The starting design is a nanobody directed at a virulence factor domain-containing protein from Actinomycetota.

Target sequence: MGNRRRRKSELMIISWRDIPAQVTAESGDQREKLLLSDRFQHAIDRAATVAGLTETSAYVQEWRRHPEPLSGDLETELVALVRSLEERYDSDALESLVRNGGLAEDFADSQDTQDGPSGSGRQEKDQT

Starting nanobody: QVQLQESGGGLVQPGGSLRLSCAASGLSISLQMMSWYRQAPGKERELVATTAADDSGAQYADSVKGRFTISRDNAKNTVSLQMNSLKPEDTAVYYCNLLAQEGYSFDDYWGQGTQVTVSS

Co-folded model of the target and the binder:
Amino acid sequence: MGNRRRRKSELMIISWRDIPAQVTAESGDQREKLLLSDRFQHAIDRAATVAGLTETSAYVQEWRRHPEPLSGDLETELVALVRSLEERYDSDALESLVRNGGLAEDFADSQDTQDGPSGSGRQEKDQT
Amino acid sequence: QVQLQESGGGLVQPGGSLRLSCAASGLSISLQMMSWYRQAPGKERELVATTAADDSGAQYADSVKGRFTISRDNAKNTVSLQMNSLKPEDTAVYYCNLLAQEGYSFDDYWGQGTQVTVSS
């Protein structure tokens, strides 16, 4: 590895399209992860069906990583981010994502906007 | 246990080519996200190329688009990075990364790295 120790401390949200599934936290040699509750897993499965992405290779290509800053205590911030995601993505929010194939809605009927109103696709999470 | 071993690095002149290879053991790379990262001295590790179940969805950093090609051979359990038109700015340690998925849980695995030096 040589002298390659300038790694950032960070949180990482792993999502299927715009539906989160797991948060990973890394600081130095410490690494922890925490899965979101089962309702997120169920929403991802339903969204993949709605999007017609049920073949394994198409489904797997939609996993995304969304980094977040980690400046304080790793475990405290990991739990806090997971709790925030659980609160933000209530049942109505998840149903909207499922209805749109796992993508956040926009102002038009276009679904290729990743994290914003209308336009072509990009990361759709404004919190990441 | 899962292990990744890079090879194919070396010294090459600007404009030259190298092909990196990453052999995985302990886990099939089929249906797993495979990536190449690089880290130059004094810089943060950066993503170079990534591919998932097949190469149709490969993504590249802007700095390497059109010059680098990621490919996978699931039968040999390897992923490769063809690097053409190499520039001094491509000098770095290159790392293979496997993002292993079990259900909705993910774990990263990293190789030891292979040095690429582009210099006249």
């Amino acid at each position: 590895m040589g002298n390659r120790r300038r790694r950032k401390s960070e949180l990482m949200i792993i999502s299927w399209r715009d539906i989160p599934a797991q948060v990973t936290a890394e600081s130095g040699d410490q690494r922890e992860k925490l899965l979101l509750s089962d309702r997120f897993q169920h929403a991802i499965d339903r969204a993949a069906t709605v999007a017609g992405l049920t073949e394994t290779s198409a489904y797997v290509q939609e996993w995304r990583r969304h980094p977040e800053p980690l400046s304080g205590d790793l475990e405290t911030e990991l739990v806090a981010l997971v709790r925030s995601l659980e609160e933000r993505y209530d049942s109505d929010a998840l149903e909207s994502l499922v209805r749109n194939g796992g993508l956040a809605e926009d102002f038009a009927d276009s679904q290729d906007t990743q994290d914003g109103p209308s336009g072509s696709g990009r990361q759709e999470k404004d919190q990441t | 246990q899962v292990q990744l071993q890079e090879s194919g690095g070396g010294l090459v002149q600007p404009g030259g080519s190298l092909r990196l290879s990453c052999a995985a053991s302990g886990l099939s790379i089929s249906l797993q996200m495979m990536s190449w990262y690089r880290q130059a001295p004094g810089k943060e590790r950066e993503l170079v190329a990534t591919t998932a179940a097949d190469d149709s969805g490969a993504q590249y950093a802007d700095s390497v688009k059109g010059r680098f090609t990621i490919s996978r051979d699931n039968a040999k359990n390897t992923v490769s990075l063809q690097m053409n038109s190499l520039k001094p700015e491509d000098t770095a340690v290159y790392y293979c990364n496997l993002l292993a998925q079990e259900g909705y849980s993910f774990d990263d695995y990293w190789g030891q790295g292979t040095q690429v030096t582009v210099s006249s």

Residues are numbered sequentially along each chain, not by an antibody scheme. All structures and binding changes here are computed predictions, not experimental observations.

The binder's CDR3 lies against the target's strands. Its F106 packs on target I14 and W63, while D107 and D108 form salt bridges with target K33, R31 and R65. Binder Y104 reaches Q41 on a target helix, and CDR1 and CDR2 rest on the helical stretch from target T56 to Q61. Each variant is compared with the parent, the best design so far.

## S56K in CDR2

Does S56K loosen the binder's hold on the target?

Prediction: No, the hold is about the same. The serine only grazes target Q61, and the lysine variant makes a backbone hydrogen bond to it. That bond apparently adds little, and the parent stays.

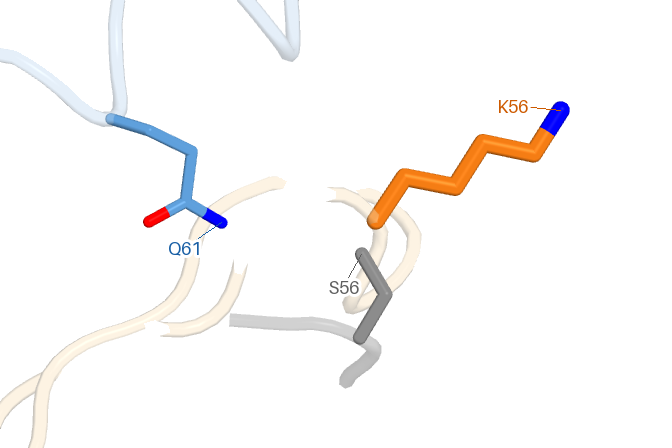
S56K beside target Q61, with the old side chain gray, the new one orange and target residues blue. The close-ups each come from a single predicted structure, whose polar contacts are dashed; some don't hold up in repeat predictions, and the text doesn't count them.

## G57S in CDR2

Is G57S likely to strengthen binding?

Prediction: No, it is probably neutral. Glycine and serine both just brush target Q61, so the small added side chain seems to find nothing to do. The change is not kept.

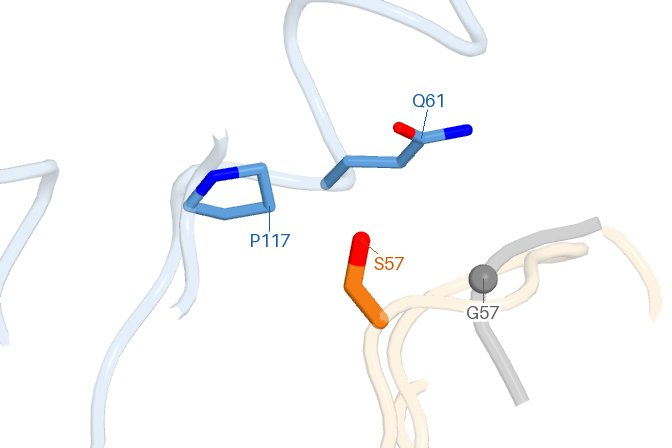
G57S with target Q61 and P117.

## D107E in CDR3

Is D107E likely to make the binder stickier?

Prediction: No, likely less sticky. The aspartate forms a salt bridge with target K33, whereas the glutamate variant cannot be placed reliably. Since the charge is the same, the extra length may be what fits poorly. D107 stays.

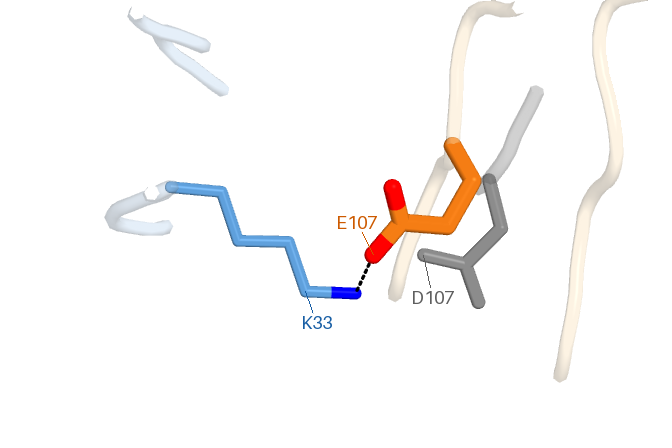
D107E with target K33.

## Q101Y in CDR3

Is binding preserved in the Q101Y variant?

Prediction: No, it is reduced. The glutamine sits lightly against target Y59 and W63, and with tyrosine the binding arrangement becomes uncertain. A rigid ring may crowd these aromatic neighbors, though the contacts do not settle the cause. Q101 stays.

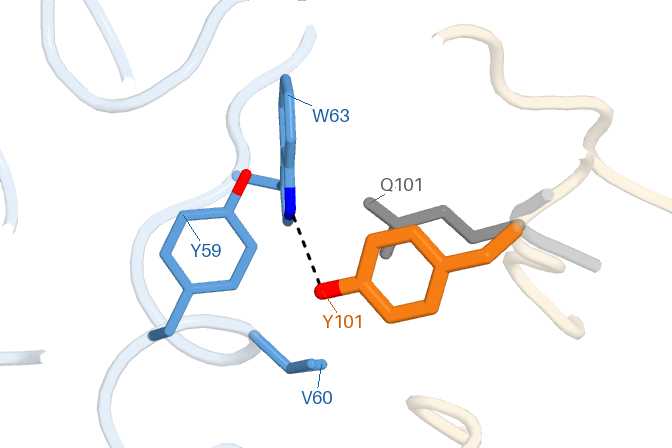
Q101Y with target Y59, V60 and W63.

## D107N in CDR3

Is D107N expected to increase affinity?

Prediction: No, a decrease is expected. Asparagine has aspartate's size but lacks the charge for a salt bridge with target K33, and no dependable pose emerges. Together with D107E, this suggests that both charge and short reach matter. The change is dropped.

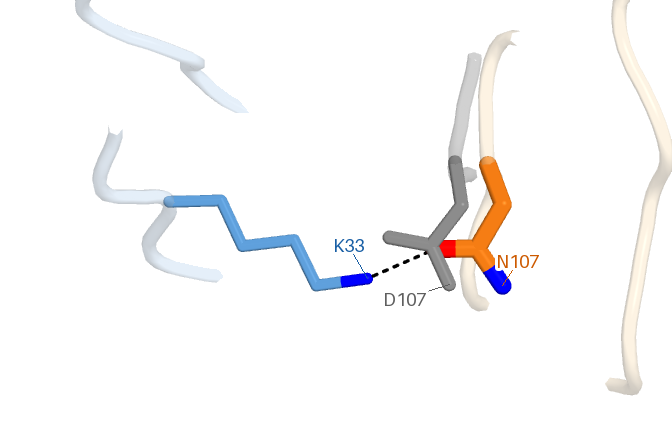
D107N with target K33.

## F106R in CDR3

Does the F106R variant retain, exceed or fall short of the parent's binding?

Prediction: It falls far short. The phenylalanine rests on target I14 and W63, and its backbone hydrogen-bonds to target Q22 and K33. With arginine, the complex has no trustworthy arrangement. A flexible, charged side chain is probably a poor substitute for a flat ring on this nonpolar patch. F106 stays.

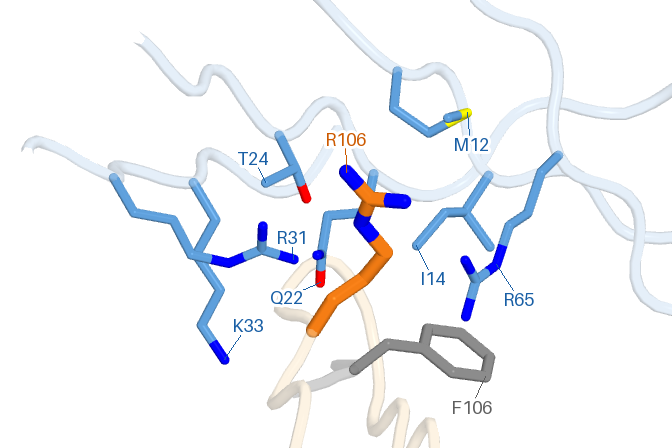
F106R laid onto the parent's pose, with target residues including I14, Q22, K33 and R65.

## L31N in CDR1

Does L31N weaken the binder's grip?

Prediction: No, the grip is essentially unaffected. The leucine packs against target T56, while the asparagine only skims target V60. The leucine's contact therefore seems to contribute little. The parent is unchanged.

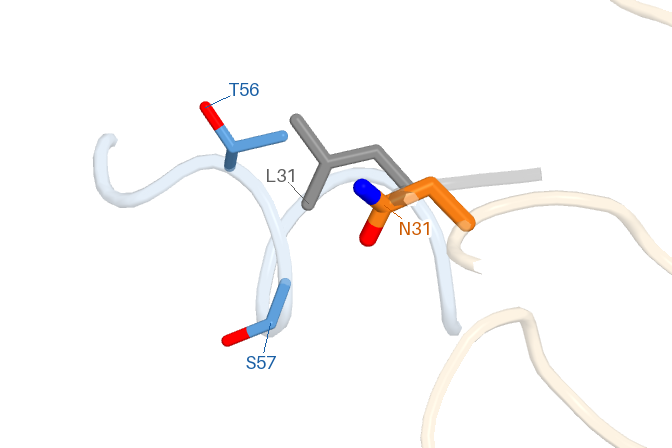
L31N with target T56 and S57.

## D108W in CDR3

Is D108W likely to strengthen binding?

Prediction: Yes, likely. The aspartate's salt bridges to target R31 and R65 disappear. In their place, tryptophan lies against target T24, E26 and R31, with a hydrogen bond to E26 and a backbone hydrogen bond to R31. Elsewhere, binder R45, A53 and W110 gain contacts with target K8, V60 and E26, respectively.

Exposed salt bridges are often worth little because water competes for the charges, so a broad ring covering the strands plausibly offers more. This variant becomes the parent.

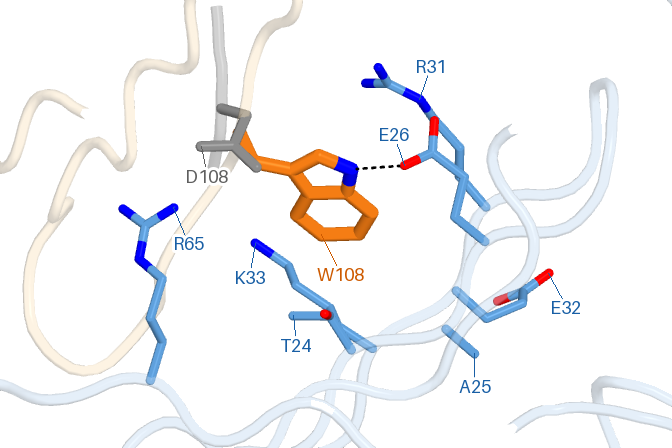
D108W with target residues including T24, E26, R31 and R65.

## L99E in CDR3

Is L99E likely to make the binder stick more tightly?

Prediction: No, likely far less tightly. The leucine nestles against target I14 and R65, and the glutamate variant finds no convincing pose. Although glutamate could in principle pair with the arginine, burying a charge beside the isoleucine probably costs too much. L99 stays.

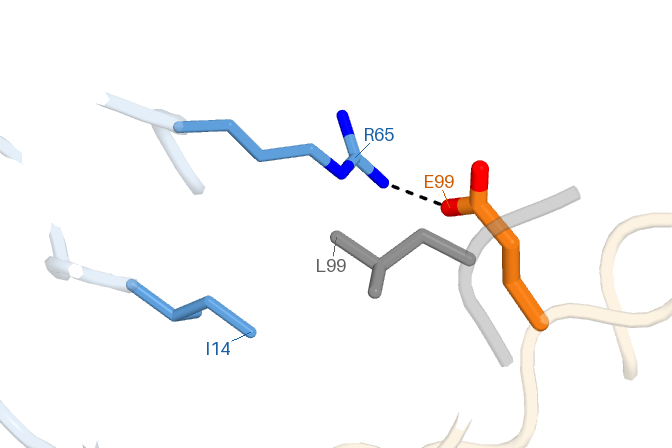
L99E with target I14 and R65.

## S35Y in CDR1

Does binding survive the S35Y change?

Prediction: Yes, it is essentially preserved. Tyrosine packs on target R65, which serine hardly reaches, but binder Y37 loses its hydrogen bond to that arginine. Binder R45 also leaves target K8, and binder A53 shifts from target V60 to S57. Gains and losses appear to cancel, and the change is not kept.

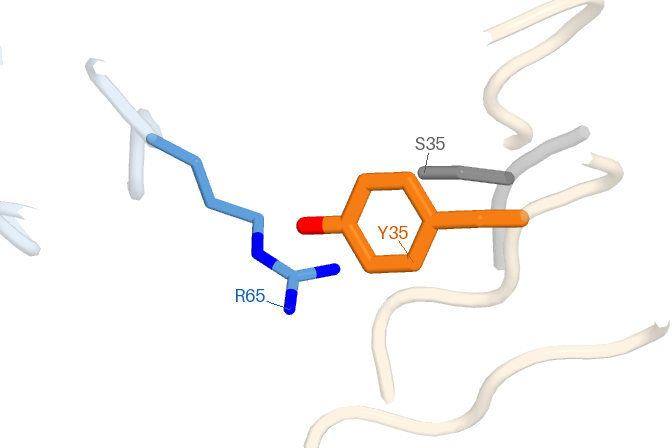
S35Y with target R65.

## Y104W in CDR3

Is Y104W expected to raise affinity for the target?

Prediction: Yes, an increase is expected. Tyrosine packs on target Q41, whereas tryptophan also reaches target I44, D45 and W63. The larger ring seems to fill the space between helix and strand better, outweighing a lost contact between binder A53 and target V60. The new parent carries D108W and Y104W.

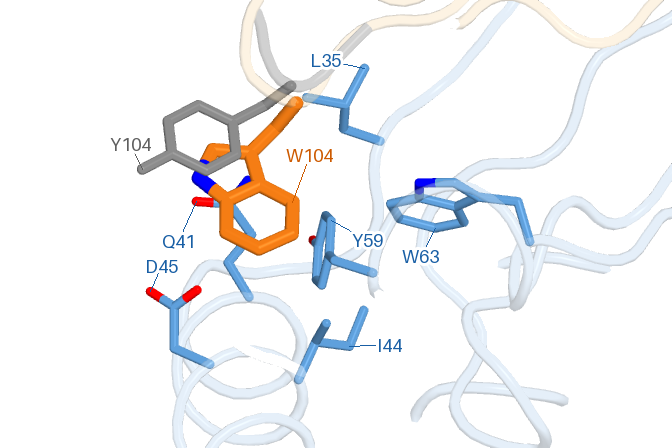
Y104W with target residues including Q41, I44, D45 and W63.

## F106L in CDR3

Does F106L match, exceed or fall short of the parent's binding?

Prediction: It falls short by a wide margin. Phenylalanine here lies against target I14, Q22 and W63, and the leucine variant cannot be positioned with confidence. Since arginine also fares badly, the site appears to need the ring's size and flat shape, beyond a merely nonpolar side chain. F106 stays.

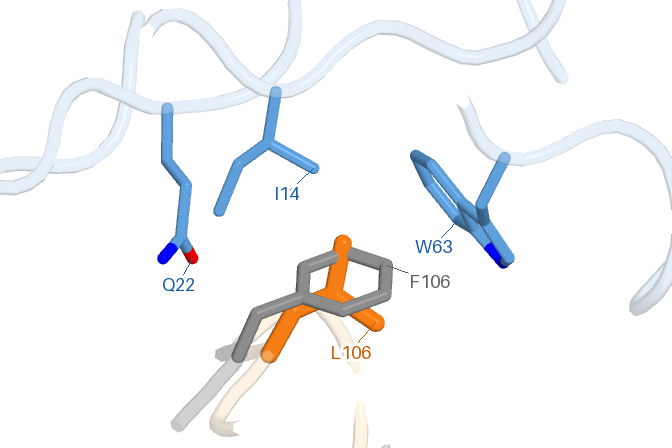
F106L with target I14, Q22 and W63.

## N97E at the base of CDR3

Does N97E reduce how well the binder holds on?

Prediction: Yes, the hold is reduced. Asparagine's hydrogen bond to target R65 becomes a salt bridge, but binder W108 stops packing on target E26. The charge pair may not repay the cost of shedding water and disturbing the tryptophan. N97 stays.

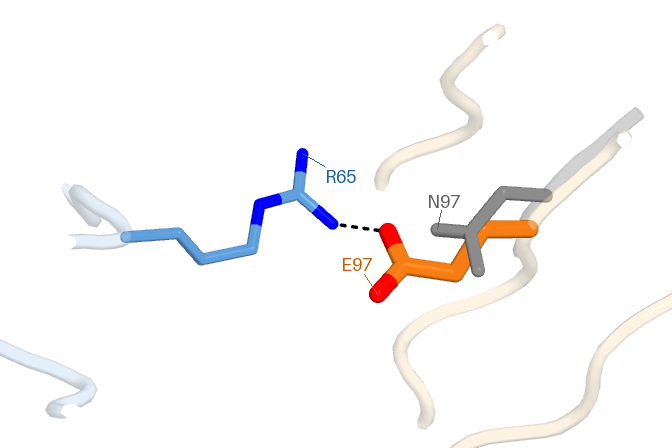
N97E with target R65.

## D54P in CDR2

Is D54P likely to improve binding?

Prediction: No, it probably weakens it. The aspartate grazes target Q61, while proline makes no lasting contact, and binder L31 loses its packing on target S57. Proline restricts the backbone and lacks an amide hydrogen, so it may reshape the loop unfavorably. The change is dropped.

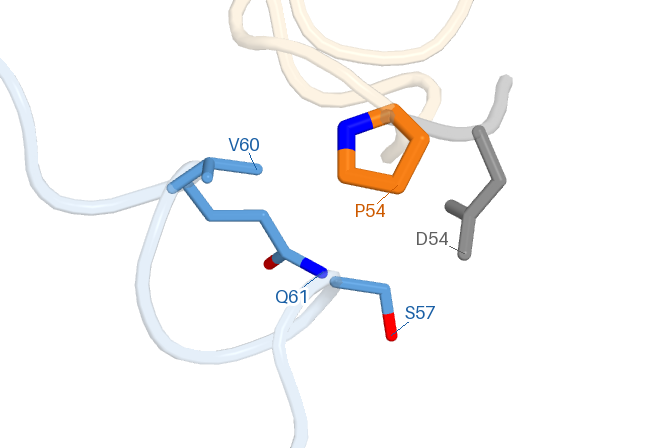
D54P with target S57, V60 and Q61.

## G57R in CDR2

Is G57R likely to make the binder stickier?

Prediction: Yes, likely stickier. In this parent, the glycine has no persistent target contact. Arginine packs against target Q61 and adds a backbone hydrogen bond to it. Binder A52 and A53 also gain backbone hydrogen bonds to Q61, and A52 packs on target V60.

The long side chain may help seat the whole loop, which serine, tried in an earlier parent, seems too short to do. No salt bridge appears, so charge is not an evident cause. G57R joins the two tryptophans in the parent.

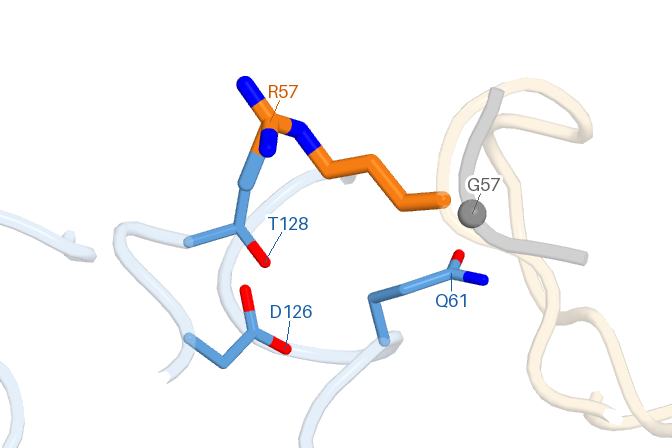
G57R with target Q61, D126 and T128.

## L31N in the current parent

Is binding preserved when L31N is made in this background?

Prediction: Yes, essentially preserved. Leucine packs on target T56 and S57, and asparagine on T56 and V60. Binder Y95 also picks up packing and a hydrogen bond with target R5, without evident benefit. Position 31 again seems tolerant of the swap, and the parent stays.

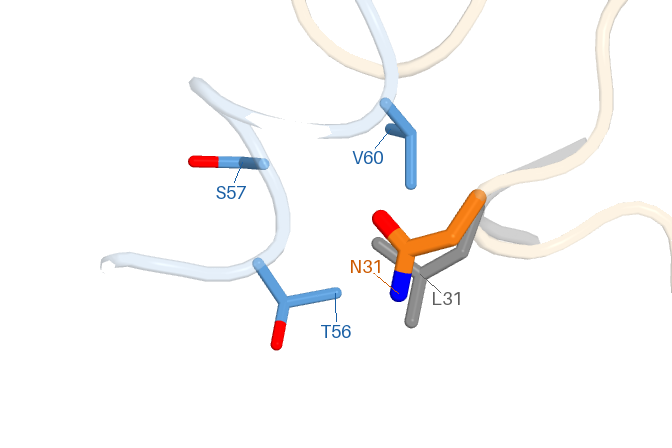
L31N with target T56, S57 and V60.

## A58T in CDR2

Is A58T expected to increase affinity?

Prediction: No, affinity is expected to drop. Alanine just brushes target Q61, and threonine makes no consistent contact. Binder A52 loses its packing on target V60 and its backbone hydrogen bond to Q61, while binder L31 leaves target T56. The branched side chain may nudge the loops out of place. A58 stays.

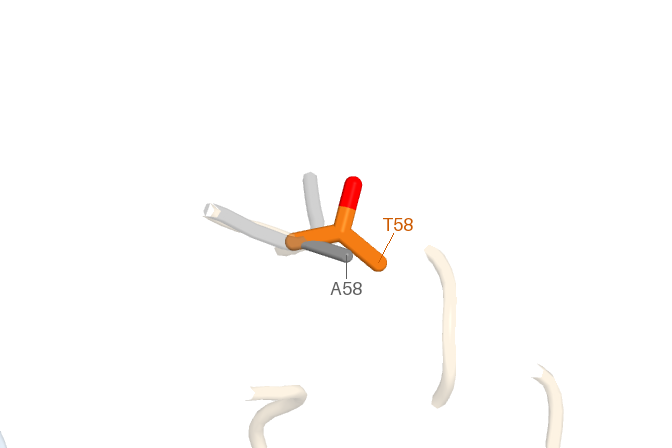
A58T with the parent laid onto the variant's pose, where no target residue is close enough to be drawn.

## What this target wants

The best design combines G57R, Y104W and D108W. It has a confidently modelled interface and is predicted to bind far better than the start.

Final nanobody: QVQLQESGGGLVQPGGSLRLSCAASGLSISLQMMSWYRQAPGKERELVATTAADDSRAQYADSVKGRFTISRDNAKNTVSLQMNSLKPEDTAVYYCNLLAQEGWSFDWYWGQGTQVTVSS

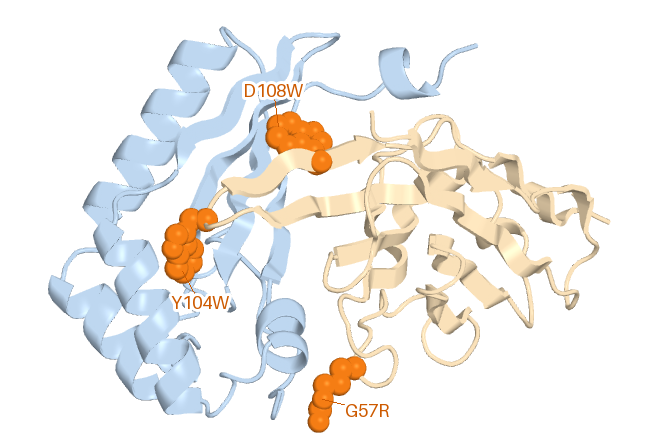
The whole final complex, with the target pale blue, the binder pale orange and side chains that differ from the start as orange spheres.

The predictions favor an aromatic-rich CDR3. Binder F106 covers target I14, Q22 and W63, with W104 on one side reaching target Q41, I44 and D45, and W108 on the other covering target T24 and R31 and hydrogen-bonding to E26. They also favor nonpolar L99 beside target I14, short, acidic D107 opposite target K33, and neutral, polar N97 and Q101 hydrogen-bonding to target R65 and W63.

In CDR2, the preferred arrangement has a long arginine at position 57 and backbone hydrogen bonds to target Q61. Binder positions 31, 35 and 56 tolerate the changes tried without predicted gain.

The predictions argue against replacing the binder's F106 ring, lengthening or neutralizing D107, and introducing tyrosine at 101, proline at 54 or threonine at 58. They also discourage chasing target R65 with glutamate at binder position 97 or 99: despite the positive charges on this face of the target, the modelled gains come with broader packing and hydrogen bonds rather than added salt bridges at the changed positions.